Interviewer: The target is a dinitrogenase iron-molybdenum cofactor biosynthesis domain-containing protein. All structures and binding effects here are computed, not measured.

Target sequence: MKIALSSSGNTLESELDPRFGRAQNFIVIDTETMAFEVKENVQNLNLPQGAGIQAGKTVADLGVEAVITGNCGPKAFNILEAADVKVIIGINGTVKDAVEKFKTGKLAYAGGPNVEGHWV

Starting binder: SEEERKRRRLERQAKMVQRIHERMVRRGMATEKEQEKFNFLLRLFLATKSELILFAMFALAAEIKEHAKARAQ

Folding the sequences together gives this model.
């Protein structure tokens, strides 16, 4: 299963970035092999409220089944949901810890955003 | 090349948002006015390959979904 995680760094030992839209990177990982790659969260358009849409577009394009993050705003959530990307919110700690928790099947998918868009 | 990778990304993402919109239309989530606006943006994107127009297409898709949720309540 391929999933994405918002991250402040570029390794599995890096912390999750609590921001989905303004995350520094997305770590894309195969949960069966633990092979991963880093996708920079490039915000090509310098728009005041565009971070969530641009990040959502980037993640939807990765072909992942789910994304794990701390906070996700309504615009990003709508794009991810429309692209059939499940969202797990409220997670902290390292990328590796979050992937291990995900593999246990104990993390619940969010039914909606948990913050307003101007903060993520 | 970097230019070639960017063009491929934009085209892939345009196809993705078009499929998202088509699904929303089939589910009755988009008004006639919203469908017309999306079709206009898609034609403009195909003519310009503008990243700003692609952003506008994704923004409209998110807006359409939000409006549909509000009507269902």
């Amino acid at each position: 299963m391929k999933i994405a995680l918002s991250s402040s760094g570029n390794t599995l030992e890096s912390e999750l970035d609590p921001r989905f839209g303004r995350a520094q990177n997305f770590i894309v990982i195969d949960t069966e092999t633990m092979a991963f790659e880093v996708k920079e969260n490039v915000q090509n358009l310098n728009l005041p409220q565009g971070a969530g849409i641009q990040a959502g577009k980037t993640v939807a394009d990765l072909g992942v089944e789910a994304v794990i993050t701390g906070n996700c705003g309504p615009k990003a959530f709508n794009i991810l949901e429309a692209a059939d990307v499940k969202v797990i919110i409220g997670i902290n700690g390292t990328v590796k810890d979050a992937v291990e928790k995900f593999k246990t099947g104990k993390l619940a998918y969010a039914g909606g955003p948990n913050v307003e868009g101007h903060w993520v | 090349s970097e230019e070639e990778r960017k063009r491929r990304r934009l085209e892939r993402q345009a196809k993705m948002v078009q499929r998202i919109h088509e699904r929303m239309v089939r589910r009755g989530m988009a008004t006639e006015k919203e469908q017309e606006k999306f079709n206009f943006l898609l034609r403009l994107f195909l003519a310009t390959k503008s990243e700003l127009i692609l952003f506008a297409m994704f923004a409209l898709a998110a807006e359409i979904k939000e409006h549909a949720k509000a009507r269902a309540q």

The first step puts valine in place of the binder's Ile20 and phenylalanine in place of its Leu52. What happens?

Designer: Ile20, in helix 1, rests against target Ala82 and Ala83, while Leu52, in helix 3, grazes target Leu45 and Leu47. The pair is predicted to diminish binding greatly and is dropped. No reliable bound arrangement emerges, so contacts cannot tell us which edit matters.

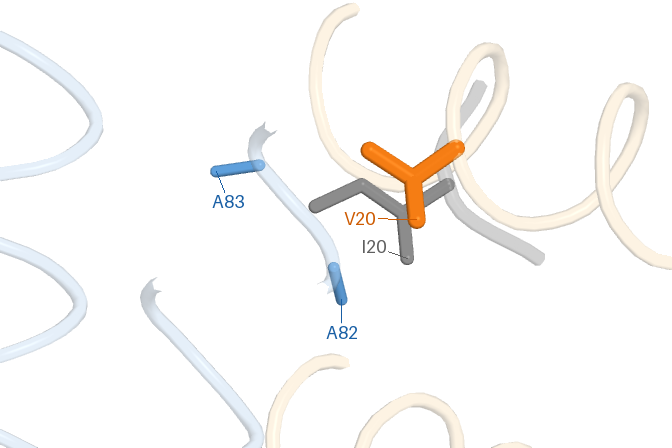
Valine (orange) in place of binder Ile20 (gray), with target Ala82 and Ala83 (blue). Only one of the repeated predictions is pictured each time, with dashes for its possible hydrogen bonds; a bond that most other predictions lack is treated as absent in the text.

Interviewer: What about valine in place of the binder's Met16?

Designer: Met16, in helix 1, lies against target Ala60 and Asp61. This variant is predicted to bind far more tightly and becomes the best design so far. Valine keeps both contacts, and binder Arg27 gains a salt bridge to target Asp84. A shorter side chain may let the helix settle more favorably.

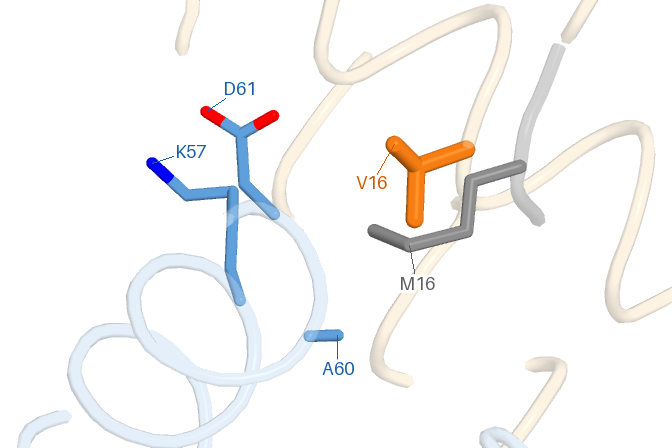
Valine in place of binder Met16, with target Lys57, Ala60 and Asp61.

Interviewer: And histidine in place of Leu52 with valine in place of Ala62, both in binder helix 3?

Designer: Leu52 skims target Leu45 and Leu47, and Ala62 meets target Ile79. Much weaker binding is predicted, so neither stays. Histidine contacts target Leu45, and valine reaches target Lys75, Asn78 and Ile79, but polar links to target Asp61, Asn78 and Asp84 disappear. The added bulk may shift the binder.

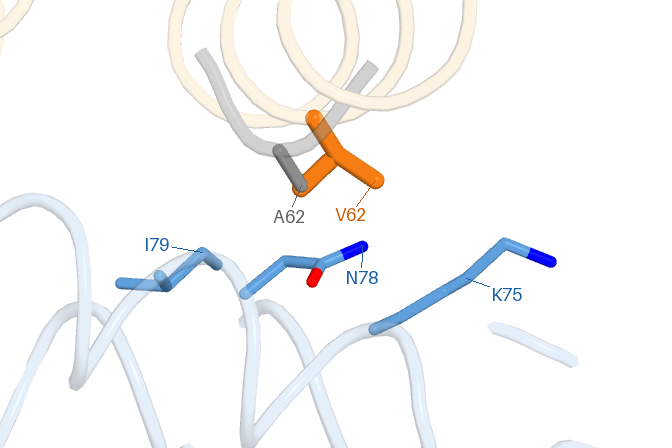
Valine in place of binder Ala62, with target Lys75, Asn78 and Ile79.

Interviewer: Suppose that helix takes tyrosine in place of Phe55 and tryptophan in place of Phe58?

Designer: Phe55 nestles among target Leu45, Leu47, Gly50, Ile53 and Gln54, while Phe58 presses on target Lys57 and Ile79. The edits are predicted to diminish binding sharply and are discarded. The complex cannot be modelled with confidence; perhaps one or both larger, more polar rings fit poorly.

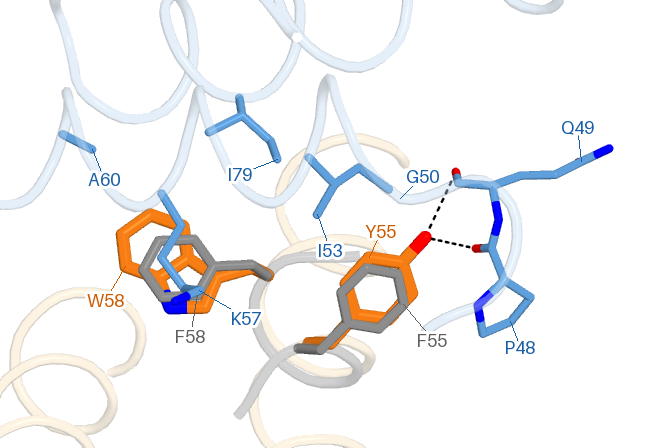
Tyrosine and tryptophan in place of binder Phe55 and Phe58, with target Pro48, Gln49, Gly50, Ile53, Lys57, Ala60 and Ile79.

Interviewer: How does glutamine in place of the binder's Glu66 fare?

Designer: Glu66, in helix 3, hydrogen-bonds to target Asn78. The variant is predicted to bind far more weakly and is set aside. Its placement is uncertain, and since glutamine can also form hydrogen bonds, the cause is unclear.

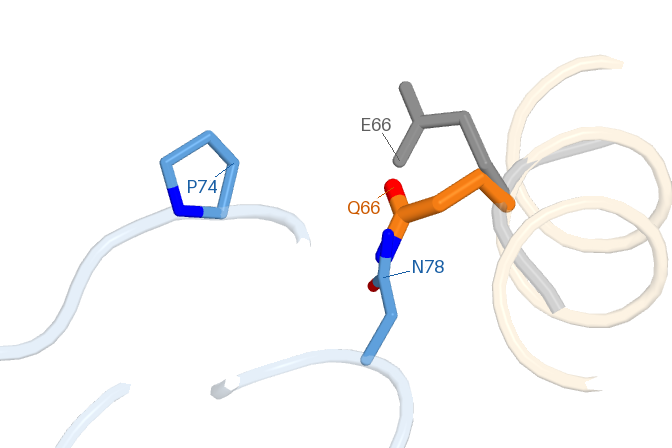
Glutamine in place of binder Glu66, overlaid on the earlier design's pose, with target Pro74 and Asn78.

Interviewer: What does isoleucine in place of the binder's Thr31 do?

Designer: Thr31 sits in a loop without lasting target contact. Predicted binding is essentially unchanged, and threonine stays. Isoleucine makes no lasting contact either, which probably explains the indifference.

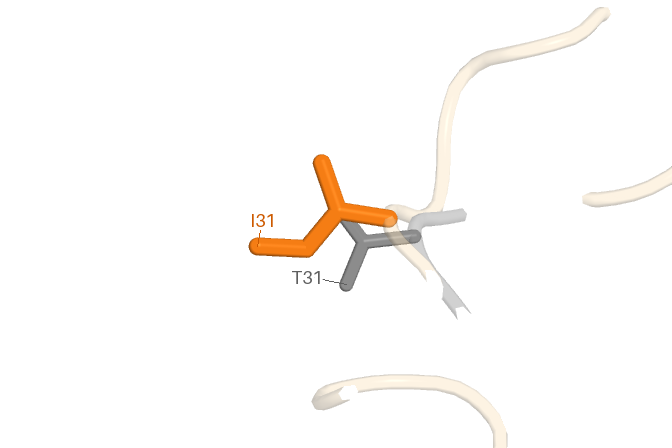
Isoleucine in place of binder Thr31, with no target residue near enough to draw.

Interviewer: And valine in place of Arg23, in binder helix 1?

Designer: Arg23 hydrogen-bonds to the backbone of target Ala82 and forms a salt bridge with target Asp84. This edit is predicted to diminish binding severely, so arginine remains. Valine holds no contact, and binder Arg27 also loses its bridge to Asp84. The site seems to need reach and positive charge.

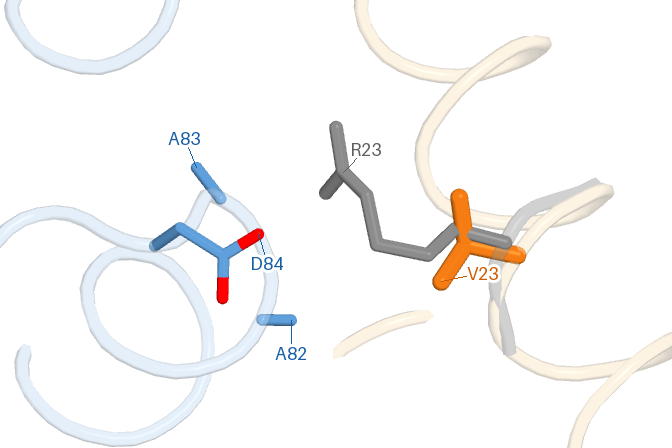
Valine in place of binder Arg23, with target Ala82, Ala83 and Asp84.

Interviewer: What if the binder has methionine in place of Val16 and histidine in place of Glu66?

Designer: Val16 touches target Ala60 and Asp61, and Glu66 bonds to target Asn78. The combination is predicted to bind much more weakly and is dropped. Methionine keeps valine's partners, histidine only brushes Asn78, and binder Arg27 loses its salt bridge. The earlier comparison at position 16 suggests methionine contributes, but histidine's share is unknown.

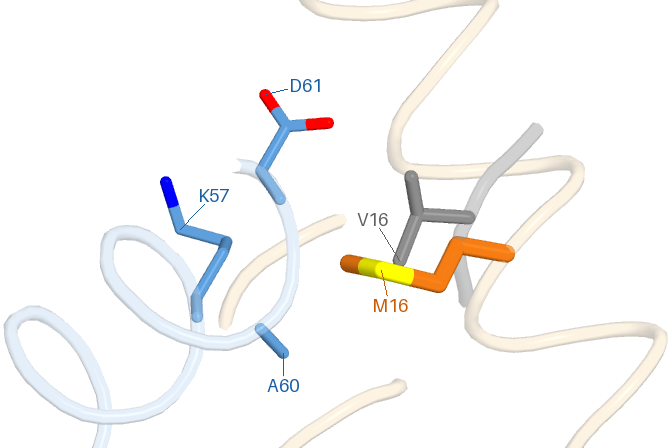
Methionine in place of binder Val16, with target Lys57, Ala60 and Asp61.

Interviewer: The next step puts isoleucine in place of Ala61 and glutamine in place of Glu66, in binder helix 3. What follows?

Designer: Ala61 has no regular target partner, while Glu66 has its hydrogen bond to target Asn78. Together the edits are predicted to boost binding, and both enter the best design so far. Glutamine keeps the bond, and isoleucine grazes target Ala82. Binder Met24 now meets Ala82 too, while binder Ala62 gains contact with target Lys75 and a backbone hydrogen bond to Asn78. Glutamine alone fares badly in the same background, so isoleucine appears to make the difference, perhaps by adjusting how the helices sit.

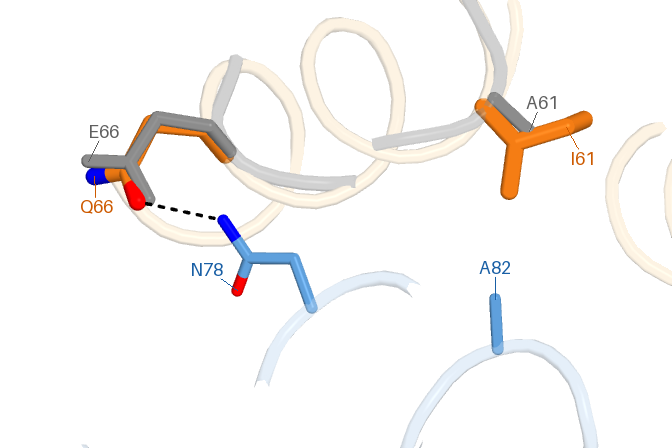
Glutamine and isoleucine in place of binder Glu66 and Ala61, with target Asn78 and Ala82.

Interviewer: How about tyrosine in place of the binder's Leu54?

Designer: Leu54, in helix 3, leans on target Lys57. Far weaker binding is predicted, so leucine stays. There is no trustworthy complex to inspect, though a rigid ring might crowd that lysine.

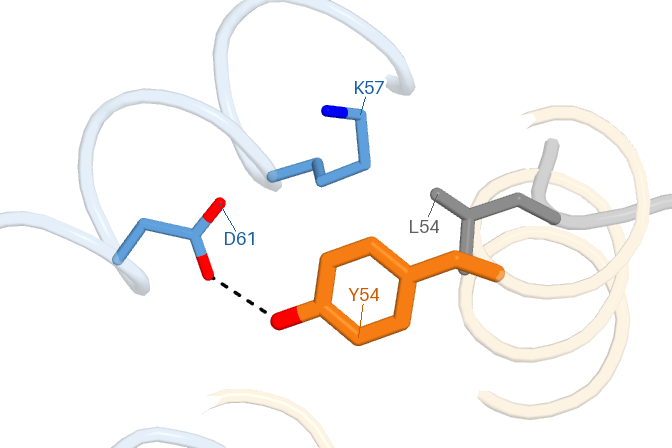
Tyrosine in place of binder Leu54, with target Lys57 and Asp61.

Interviewer: And leucine in place of Ala56 with glutamate in place of Ala70, along the same binder helix?

Designer: Neither alanine consistently touches the target. The variant is predicted to bind more tightly, and both edits are carried forward. The new residues also lack steady partners, so contacts do not explain the gain. An effect on the binder's own fold is possible, from either edit or both.

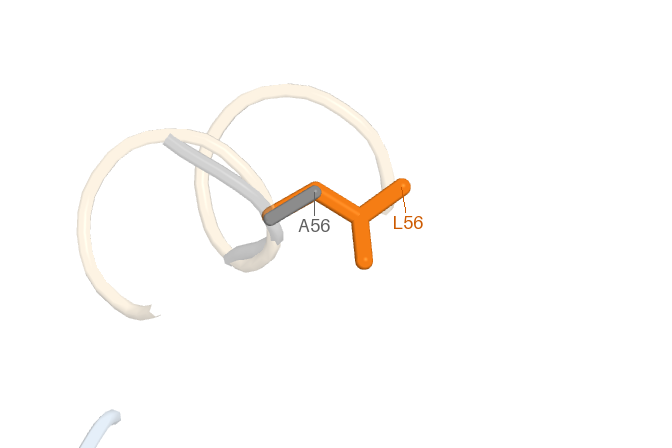
Leucine in place of binder Ala56, with no target residue near enough to draw.

Interviewer: What comes of tyrosine in place of the binder's Val16 and methionine in place of its Phe58?

Designer: Val16 lies on target Ala60 and Asp61, and Phe58 on target Lys57 and Ile79. This pair is predicted to diminish binding greatly and is rejected. No dependable pose results. Tyrosine might crowd a site suited to valine, or methionine might fill the ring's space poorly.

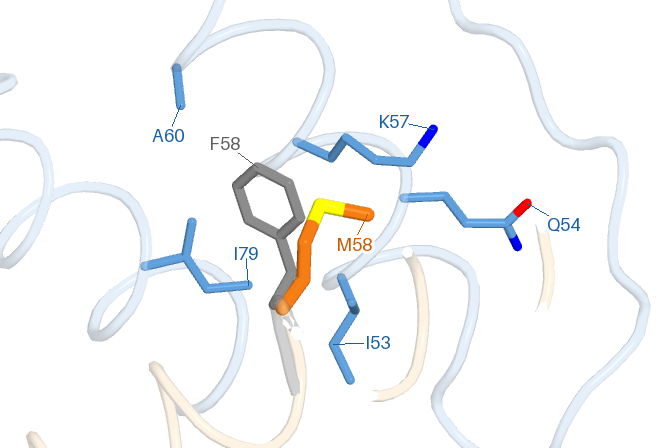
Methionine in place of binder Phe58, overlaid on the earlier design's pose, with target Ile53, Gln54, Lys57, Ala60 and Ile79.

Interviewer: What about glutamate in place of the binder's Gln13 and lysine in place of its Glu51?

Designer: Gln13, in helix 1, hydrogen-bonds to target Lys57 and touches target Asp61. Glu51, in helix 3, bridges to Lys57, bonds to target Asn44 and touches target Leu45. The variant is predicted to bind far more weakly and is not kept. Glutamate forms a salt bridge with Lys57 but sits near the negative Asp61, while the new lysine merely skims Asn44 and Leu45. Binder Arg12 and Val16 also lose packing against Asp61. Repulsion and lost contacts plausibly outweigh the new bridge.

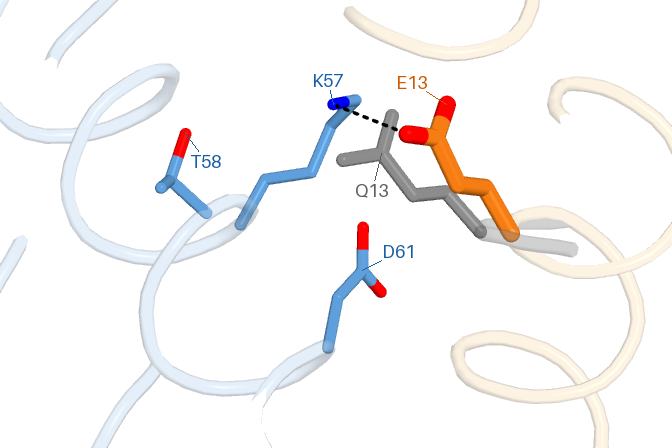
Glutamate in place of binder Gln13, with target Lys57, Thr58 and Asp61.

Interviewer: And alanine in place of the binder's Ile20?

Designer: Ile20 covers target Ala82 and Ala83. The edit is predicted to diminish binding, so isoleucine remains. Alanine reaches only Ala82; binder Met24 loses that residue, and binder Val16 loses target Asp61. A methyl group is probably too small to support this patch.

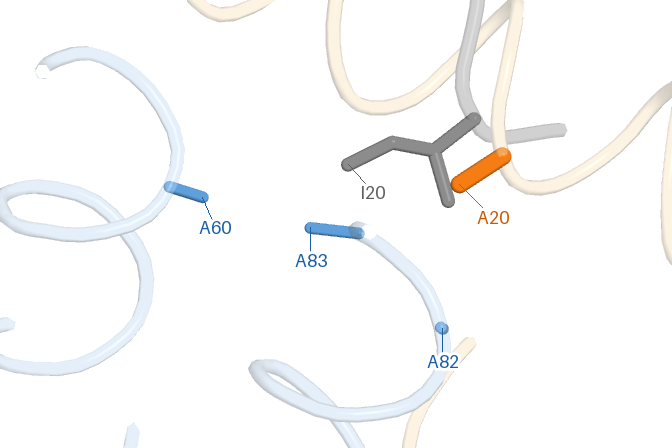
Alanine in place of binder Ile20, with target Ala60, Ala82 and Ala83.

Interviewer: Suppose binder helix 1 takes lysine in place of Arg23 and tryptophan in place of Met24?

Designer: Arg23 links to the target's Ala82 backbone and Asp84, and Met24 rests on Ala82. Weaker binding is predicted, and neither edit stays. Both replacements preserve those contacts, yet binder Arg27 loses its bridge and binder Val16 slips off target Asp61. Either edit could be nudging the helix.

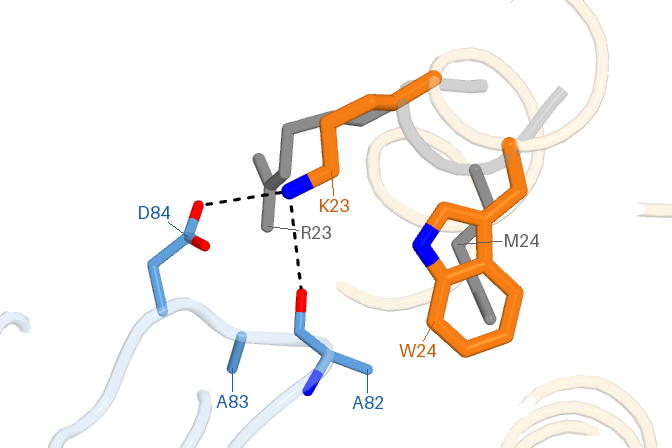
Lysine and tryptophan in place of binder Arg23 and Met24, with target Ala82, Ala83 and Asp84.

Interviewer: How does the binder fare with valine in place of Arg12 and leucine in place of Glu51?

Designer: Arg12, in helix 1, forms a salt bridge with target Asp61, while Glu51 engages target Asn44, Leu45 and Lys57. The edits are predicted to diminish binding steeply and are discarded. The binder cannot be placed reliably. Neither nonpolar replacement can form a salt bridge, which is a likely reason.

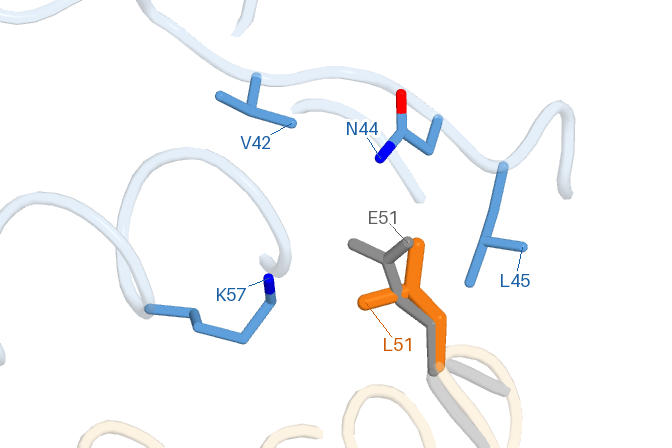
Leucine in place of binder Glu51, overlaid on the earlier design's pose, with target Val42, Asn44, Leu45 and Lys57.

Interviewer: And asparagine in place of the binder's Lys65?

Designer: Lys65, in helix 3, lies along target Asn78 and Glu81. Predicted binding holds about level, so lysine stays. Asparagine hydrogen-bonds to both, and contacts with target Asp61 and Leu45 are added elsewhere. However, binder Glu51 loses its bond to target Asn44, and binder Ala62 loses its links to target Lys75 and Asn78. The gains and losses may cancel.

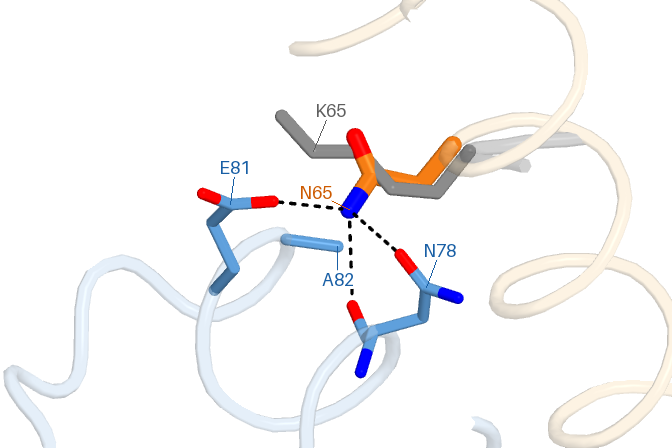
Asparagine in place of binder Lys65, with target Asn78, Glu81 and Ala82.

Interviewer: Which design ranks best overall?

Designer: The binder carrying Val16, Leu56, Ile61, Gln66 and Glu70, which is predicted to bind far more tightly than the start and has a confidently modelled interface.

Its sequence: SEEERKRRRLERQAKVVQRIHERMVRRGMATEKEQEKFNFLLRLFLATKSELILFLMFALIAEIKQHAKERAQ

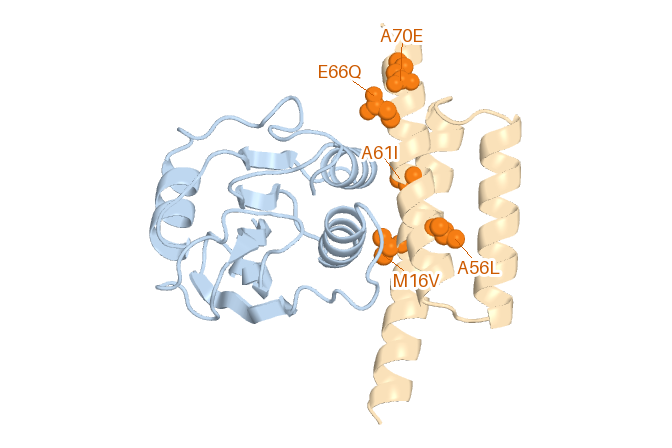
The whole final complex, with the target pale blue, the binder pale orange and side chains differing from the start as orange spheres.

Interviewer: What does this target want from a binder?

Designer: The predictions favor closely fitted nonpolar side chains on two binder helices. Compact Val16 faces target Ala60 and Asp61, and Ile20 covers target Ala82 and Ala83. Leu54, Phe55 and Phe58 span the surface from target Leu45 across Lys57 to Ile79, where small binder Ala62 also sits.

Around these, they favor matched polar partners: binder Arg12 for target Asp61, Arg23 and Arg27 for target Asp84, Glu51 and neutral Gln13 for target Lys57, and Lys69 for target Glu81. Binder Gln66 suits target Asn78 when Ile61 accompanies it, and Leu56 with Glu70 helps as a pair without steady target contact.

They disfavor shortening binder positions 20 or 23, a tyrosine at 54, and the paired edits that enlarge central side chains or disturb the charges around target Lys57 and Asp61.